# A minibinder against a Eubacteriales leucine-rich repeat protein

The starting design is a 64-residue minibinder that lays its first and third helices across a leucine-rich repeat domain-containing protein from Eubacteriales. The site is formed mostly by loops, where aromatic side chains mix with acidic ones. Every structure and binding effect described here is computed, not measured.

Target sequence: MKKLISLFTALSLLMSTLPAQAGSPEISDLLTEYYKERQELPFGLTEDELTCVDGVLYGRDILLLYPKERADACFVIPDGIGYVWDFAFMGNDSLEKVVVPDSCKILGAFAFWACSNLAEVEFGANSELLIVDDFCFSECYALQQIRLPDSVYLIGEAAFSYMPLHQFVFPEKIVFIGDQLFWGTPVTELTFHAWSLPQYIGSEYFSIDDDDAEYRITLPFDADADRYLGNAEYVMQKENVTVLFCEDTDMPEDE

Starting binder: RKRERIKSALQFVIEEEEKGDDPEILQMLKELYAAADDLEEEELFERFKKIMRKRYKNMFERAK

Computed backbone of the complex, before any changes:
Amino acid sequence: MKKLISLFTALSLLMSTLPAQAGSPEISDLLTEYYKERQELPFGLTEDELTCVDGVLYGRDILLLYPKERADACFVIPDGIGYVWDFAFMGNDSLEKVVVPDSCKILGAFAFWACSNLAEVEFGANSELLIVDDFCFSECYALQQIRLPDSVYLIGEAAFSYMPLHQFVFPEKIVFIGDQLFWGTPVTELTFHAWSLPQYIGSEYFSIDDDDAEYRITLPFDADADRYLGNAEYVMQKENVTVLFCEDTDMPEDE
Amino acid sequence: RKRERIKSALQFVIEEEEKGDDPEILQMLKELYAAADDLEEEELFERFKKIMRKRYKNMFERAK
Repeated sequence: MKKLISLFTALSLLMSTLPAQAGSPEISDLLTEYYKERQELPFGLTEDELTCVDGVLYGRDILLLYPKERADACFVIPDGIGYVWDFAFMGNDSLEKVVVPDSCKILGAFAFWACSNLAEVEFGANSELLIVDDFCFSECYALQQIRLPDSVYLIGEAAFSYMPLHQFVFPEKIVFIGDQLFWGTPVTELTFHAWSLPQYIGSEYFSIDDDDAEYRITLPFDADADRYLGNAEYVMQKENVTVLFCEDTDMPEDE
Repeated sequence: RKRERIKSALQFVIEEEEKGDDPEILQMLKELYAAADDLEEEELFERFKKIMRKRYKNMFERAK
């Protein structure tokens, strides 16, 4: 049920995508091995809507595939791309930095999975990003920090698993936090905004399981700590854990 | 076309698990890979994610 709700929400948001670039006959060779039915591509893309620019495959405003053959350390996703499709950069060992355009609304499932040298993901000040889908940055073993734009409302299951991330600030508008978000990730400092009111907080999204670490967790104003910590009474008694609540003076008064 | 990407992801993880110490996960991956052309694409994807969740749980328990 949780998976279906997440997918439905993502699809609803993508229905407003921008027009795609026109295709060419040479693209058909790339497609023969690659896709047999229009329904296998998001949003009903067809072969003639695909374009290939310097080896990168696009369809309308969707980045479909970044080829393994590119050895670039930095890639700037073109302005106007609204969706980085599932698996688009999967397993890339060369990429160290990616720049996500303000137009991008969705980073798809497994989009940057196992990008082992990816150390920086840049978002612009006017980012429209809404969704970081399941396993999106899982096994990004070089990604020590990531700051999501405050527009993001859905973070999928295991999206930041097996990363060297030590601290994380949830986006202000967060609604859905997927299961096992930080599994295998040594997060010890976790921060929510004062006004955040997530509707779903996934099971085992965060764990306090290292007695040698010092944990610092900042929860929204007047939050029900059990929603965020499980057994909050047990957790808050631990000597290595500090739980703070945002103050009421941080709440918006004229909304 | 997502089917072929999922099959590539399966091959990637199979190669990693052949170096590792989790024969149950390796067998589950190989069985799913063998069935990949016979499953609906959404079911294939959901089964892949389920195996990855179990794999990550096993990796987490070993690290304790």

The binder's helix 1 runs past target Trp85, Phe87 and Trp113. Helix 3 shares part of that surface and continues over target Phe110 and Phe135 to Tyr162 and Trp183. Each variant makes one change to the best design so far and is compared with it.

## Alanine 9 to methionine

What would you expect from changing alanine 9 to methionine? Expect much weaker binding. Binder Ala9, in helix 1, sits against target Phe87 and Met90. The variant cannot be placed reliably on the target, perhaps because the longer side chain has no room there. Alanine stays.

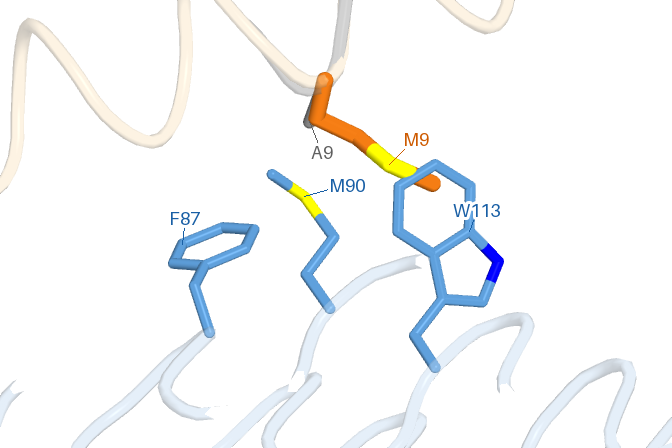
Alanine 9 (gray) to methionine (orange), overlaid on the earlier pose, with target Phe87, Met90 and Trp113 in blue. In every panel, a dashed line is a polar contact in that particular model; the text counts only contacts that most of the models share.

## Valine 13 to isoleucine

Should you worry that changing valine 13 to isoleucine might wreck binding? No, predicted binding is about the same. Either side chain rests on target Trp113 from helix 1, so the extra carbon appears to add little. The design keeps valine.

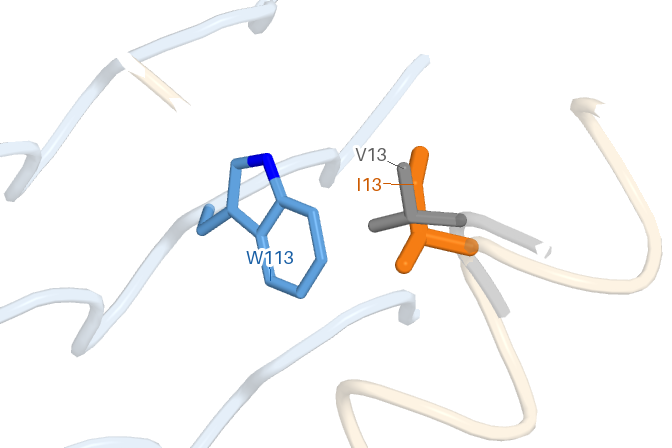
Valine 13 to isoleucine, beside target Trp113.

## Arginine 5 to valine

Does changing arginine 5 to valine improve binding, or is it a liability? It is a predicted liability. Binder Arg5, in helix 1, hydrogen-bonds to the target backbone at Leu64 and Asp86 and lies against Leu65, Trp85 and Phe87. The variant's pose is uncertain, but valine lacks both arginine's reach and its side-chain hydrogen-bond donors, which probably explains the loss. Arginine remains.

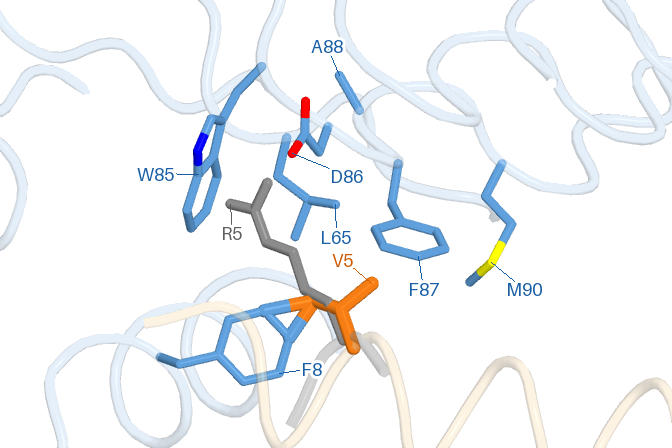
Arginine 5 to valine, near target Leu65, Trp85, Asp86 and Phe87.

## Phenylalanine 60 to valine

What is the binding outcome of changing phenylalanine 60 to valine? No meaningful shift is predicted. This helix 3 position hydrogen-bonds to target Tyr162 through its backbone, and valine preserves that bond. Valine also touches target Trp183, and binder Arg53 meets target Gln180, with no evident net benefit. Phenylalanine is retained.

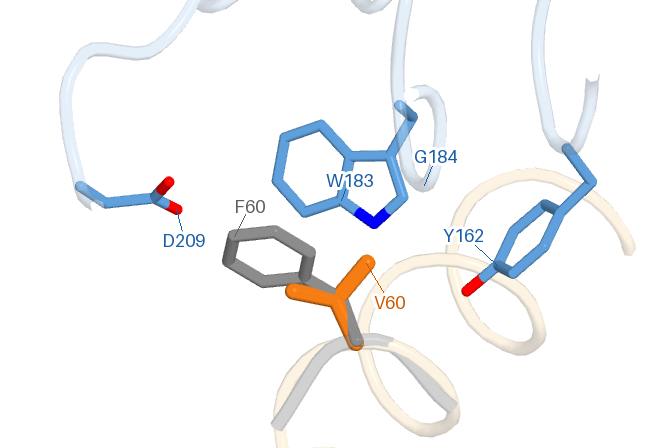
Phenylalanine 60 to valine, with target Tyr162, Trp183 and Gly184.

## Methionine 59 to tyrosine

What would you expect if methionine 59 became tyrosine? Expect binding to fall sharply. Binder Met59, in helix 3, leans on target Tyr162, and no dependable pose emerges after the change. A flexible chain may fit against that ring in a way that a rigid, bulkier tyrosine cannot. Methionine stays.

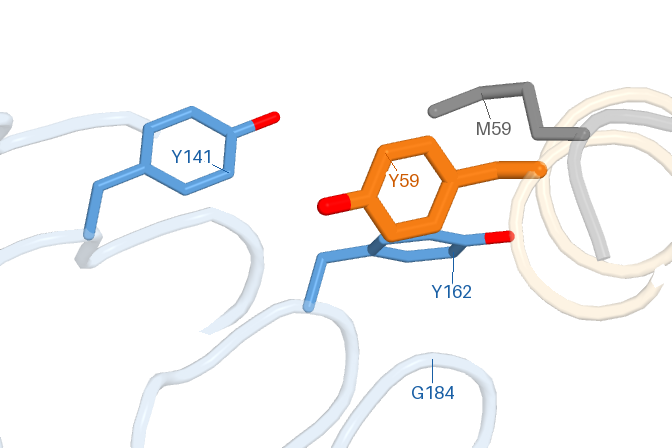
Methionine 59 to tyrosine, overlaid on the earlier pose near target Tyr141 and Tyr162.

## Phenylalanine 48 to tyrosine

Is there reason to fear changing phenylalanine 48 to tyrosine? Yes, binding is predicted to worsen greatly. Binder Phe48, in helix 3, nestles against target Phe87 and Phe110. Tyrosine adds only a hydroxyl, yet the variant has no convincing placement. A likely cause is that the hydroxyl crowds this oily cluster or is buried without a hydrogen-bond partner. The change is dropped.

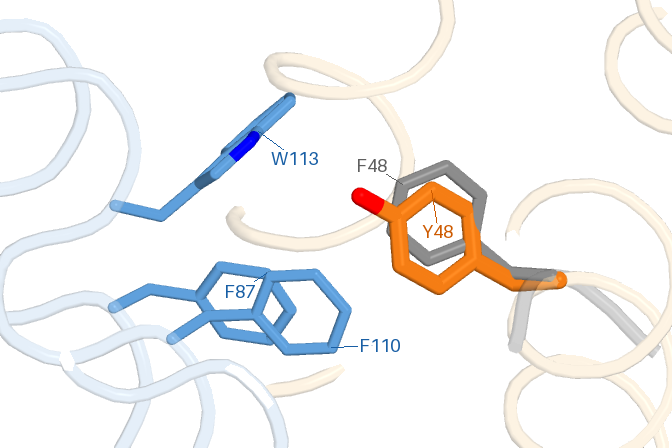
Phenylalanine 48 to tyrosine, overlaid on the earlier pose with target Phe87, Phe110 and Trp113.

## Phenylalanine 12 to valine

Does changing phenylalanine 12 to valine help binding or hurt it? It hurts badly in the prediction. Binder Phe12 extends from helix 1 onto target Trp113 and Ala114. How the variant sits is unclear, but valine is probably too short to cover the surface that the ring covers. Phenylalanine stays.

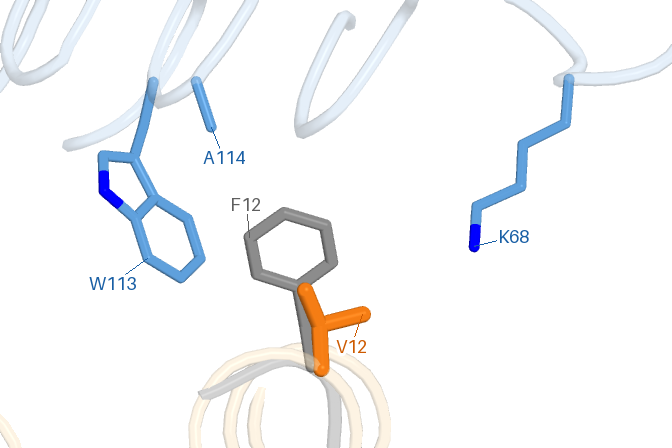
Phenylalanine 12 to valine, overlaid on the earlier pose beside target Trp113 and Ala114.

## Arginine 1 to methionine

What happens to binding when arginine 1 becomes methionine? A large improvement is predicted. Binder Arg1, in the loop before helix 1, only grazes target Glu40 and Leu41, whereas methionine settles against target Arg38. The gain may come from replacing a positive charge near that arginine with a neutral chain able to pack against it. This variant becomes the best design so far.

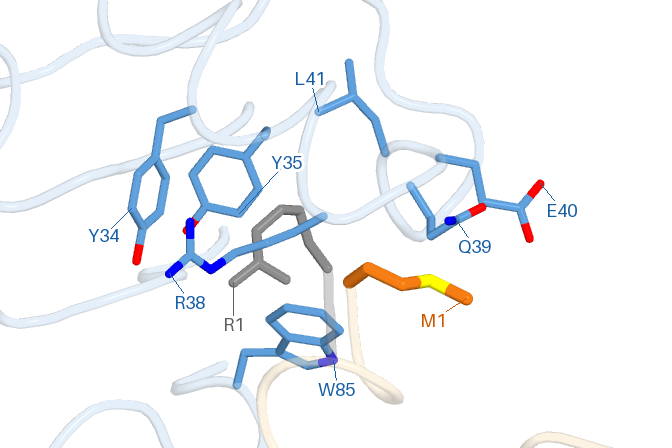
Arginine 1 to methionine, among target Arg38, Glu40, Leu41 and Trp85.

## Tyrosine 56 to valine

What should you expect from changing tyrosine 56 to valine? Expect far weaker binding. From helix 3, binder Tyr56 hydrogen-bonds to target Trp113, Ser138 and Glu139, fits against Phe135, Ser161 and Tyr162, and bonds to Tyr162 through its backbone. No trustworthy pose is found with valine, which presumably cannot fill this space and has no hydroxyl to offer. Tyrosine remains.

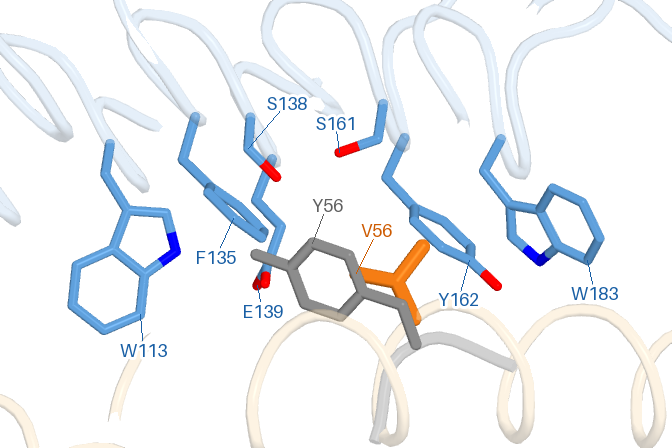
Tyrosine 56 to valine, with target Trp113, Phe135, Ser138, Glu139 and Tyr162.

## Arginine 5 to serine

Should changing arginine 5 to serine worry you? Yes, predicted binding drops steeply. In the best design so far, binder Arg5 hydrogen-bonds to target Tyr35 and the backbone of Leu64 and Asp86, while lying along Trp85 and Phe87. Serine leaves the binder's placement unresolved. Together with the valine variant, this suggests that a short side chain cannot span the distance, whether polar or not. Arginine is kept.

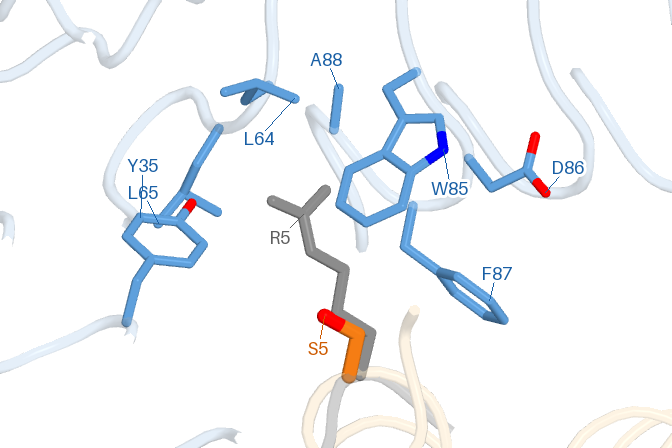
Arginine 5 to serine, overlaid on the earlier pose with target Tyr35, Leu64, Trp85 and Asp86.

## Phenylalanine 60 to methionine

Is changing phenylalanine 60 to methionine an asset or a liability? It improves predicted binding. Methionine keeps the backbone hydrogen bond to target Tyr162 and adds packing against Trp183 and Gly184, probably because its flexible chain can follow that loop. Elsewhere, binder Ala9 loses touch with target Met90, and binder Arg53 packs less closely with target Glu157. Met60 is carried forward alongside Met1.

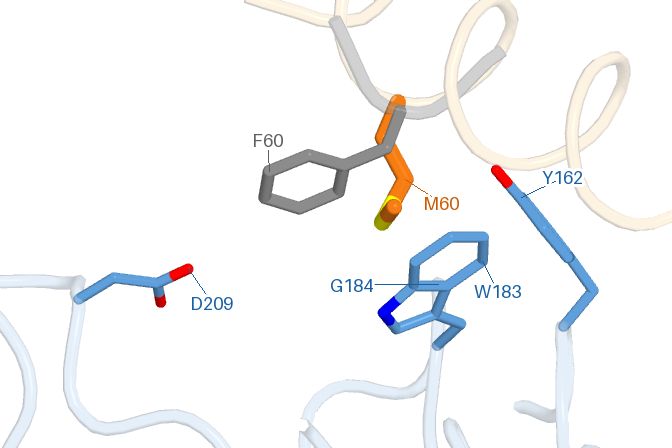
Phenylalanine 60 to methionine, near target Tyr162, Trp183 and Gly184.

## Tyrosine 56 to arginine

What is the outcome of changing tyrosine 56 to arginine? A large reduction in computed binding. Binder Tyr56 has the partners described earlier and now also touches target Trp183. Arginine might seem suited to nearby target Glu139, but it yields no reliable pose. Since valine also fares poorly, the site seems to need the combination of ring and hydroxyl. Tyrosine stays.

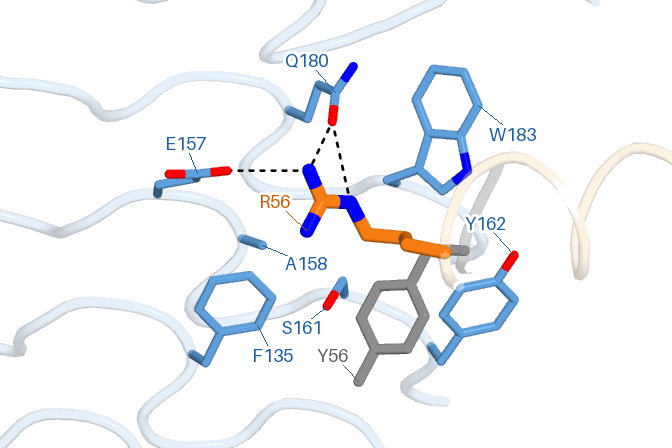
Tyrosine 56 to arginine, with target Phe135, Glu157, Tyr162 and Trp183.

## Alanine 9 to serine

What would you expect if alanine 9 became serine? Expect weaker binding. Binder Ala9 now touches target Phe87 and Trp113. Serine keeps Trp113 but loses Phe87, while binder Arg5 gains contact with target Leu65. Read with the methionine variant, this suggests that the position needs to be both small and nonpolar. Alanine is retained.

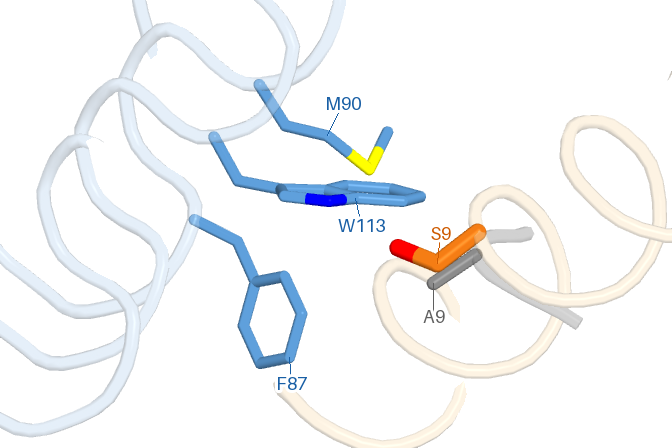
Alanine 9 to serine, beside target Phe87, Met90 and Trp113.

## Arginine 53 to glutamine

Should you be concerned about changing arginine 53 to glutamine? Yes, modelled binding is much worse. Binder Arg53, in helix 3, forms a salt bridge with target Glu157. The variant cannot be positioned with confidence, plausibly because the shorter, neutral glutamine gives up that charge pairing. Arginine remains.

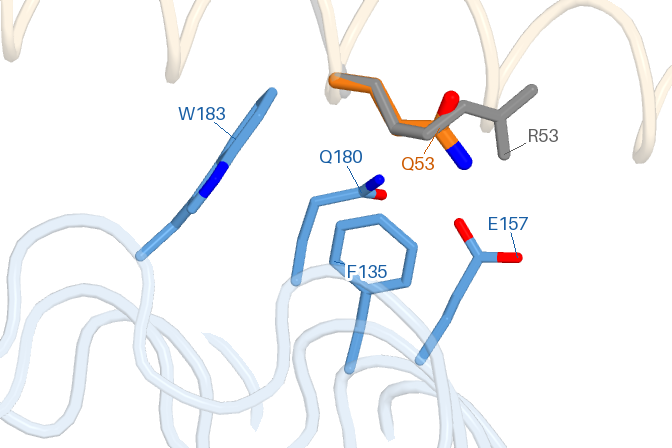
Arginine 53 to glutamine, overlaid on the earlier pose near target Glu157 and Gln180.

## Methionine 59 to valine

Does changing methionine 59 to valine strengthen binding or weaken it? It is predicted to weaken it greatly. Methionine lies against target Tyr162, while the variant's pose is too doubtful to read contacts from. With both valine and tyrosine disfavored, a long, unbranched chain may be what fits here. The design keeps methionine.

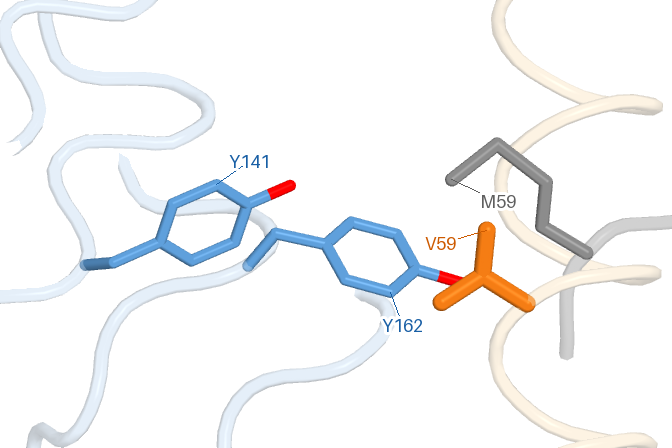
Methionine 59 to valine, with target Tyr141 and Tyr162.

## Lysine 49 to methionine

How does binding respond when lysine 49 becomes methionine? A steep decline is predicted. Binder Lys49, in helix 3, lies along target Phe110 and Phe135 and ends in a salt bridge with Asp134. The variant has no well-defined pose. Methionine offers a similar nonpolar stalk, so the missing charge is the likely cause. Lysine stays.

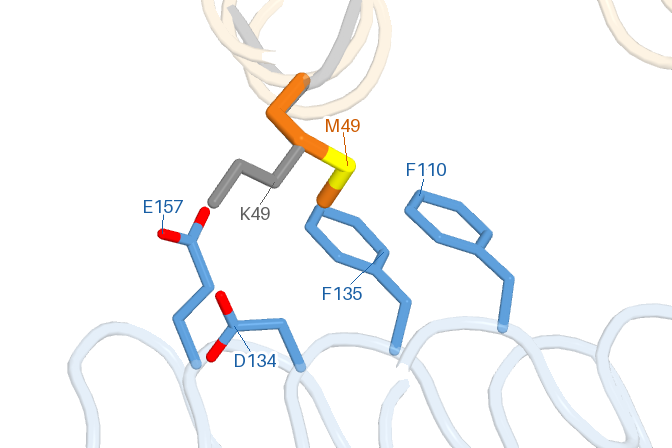
Lysine 49 to methionine, overlaid on the earlier pose with target Phe110, Asp134 and Phe135.

## Methionine 60 to valine

What would you expect from changing methionine 60 to valine? Expect binding to weaken. The backbone bond to target Tyr162 survives, but packing against Trp183 and Gly184 disappears. Valine roughly matches phenylalanine in the earlier comparison even while touching Trp183, so methionine's advantage may lie in reaching Gly184 as well. Methionine is kept.

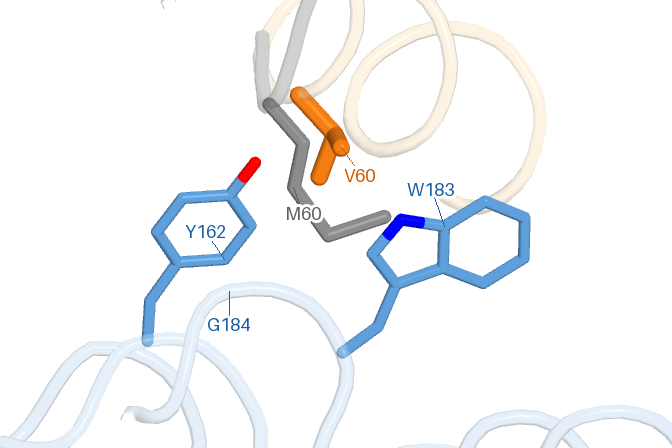
Methionine 60 to valine, beside target Tyr162, Trp183 and Gly184.

## Serine 8 to glutamate

Should you worry that changing serine 8 to glutamate might spoil binding? No, it is predicted to enhance it. Both residues merely brush target Met90 from helix 1, although binder Arg53, far along the interface, regains its packing against target Glu157. These contacts do not clearly explain the gain. Glutamate is carried forward.

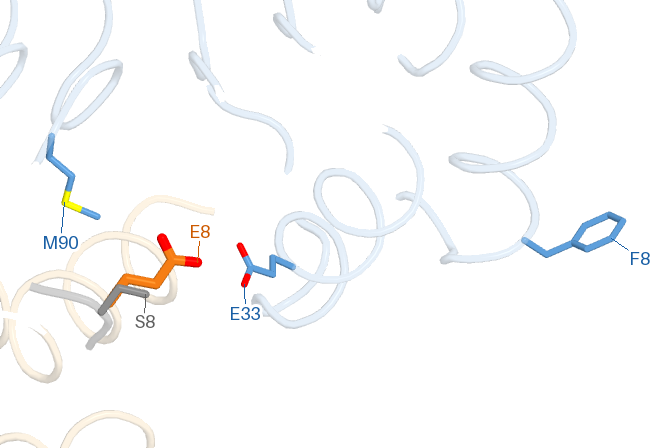
Serine 8 to glutamate, with target Phe8, Glu33 and Met90.

## The resulting design

The best design overall combines arginine 1 to methionine, serine 8 to glutamate and phenylalanine 60 to methionine. Its predicted binding is far better than that of the start, and its interface is modelled with confidence. In this complex, binder Met1 rests on target Pro42, Leu64 and Trp85 instead of Arg38, so its exact seat is less certain than its predicted benefit.

Final binder: MKRERIKEALQFVIEEEEKGDDPEILQMLKELYAAADDLEEEELFERFKKIMRKRYKNMMERAK

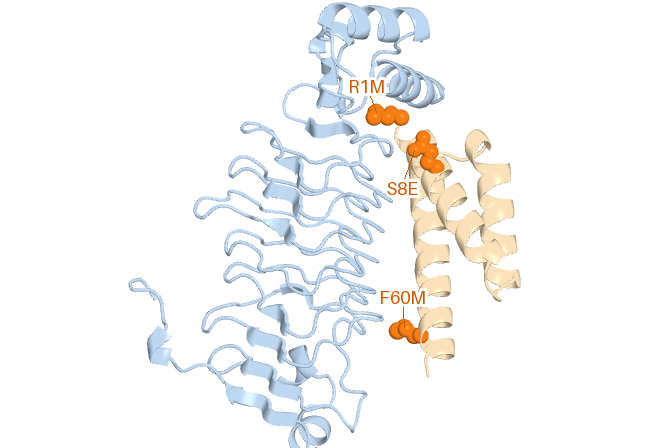
The final complex, with the target in pale blue, the binder in pale orange and its changed side chains, Met1, Glu8 and Met60, as orange spheres.

## What this target wants from a binder

The predictions favor aromatic side chains against the target's aromatic loops: binder Phe12 on target Trp113, binder Phe48 on target Phe87 and Phe110, and binder Tyr56 where it can both pack and hydrogen-bond near target Ser138 and Glu139. Binder position 9 does best with a small, nonpolar alanine, while position 13 accepts valine or isoleucine.

Around this core, they favor long, basic side chains. Binder Arg5 reaches the target backbone, and binder Lys49 and Arg53 pair with target Asp134 and Glu157. Flexible methionines suit the ends of the interface, at binder positions 1, 59 and 60, and glutamate is preferred to serine at position 8 for reasons that remain unclear.

In the binder, the predictions argue against shortening residues 5 or 12, adding bulk at 9, putting a hydroxyl at 9 or 48, giving up the tyrosine at 56, neutralizing 49 or 53, and replacing Met59 with a branched or aromatic side chain.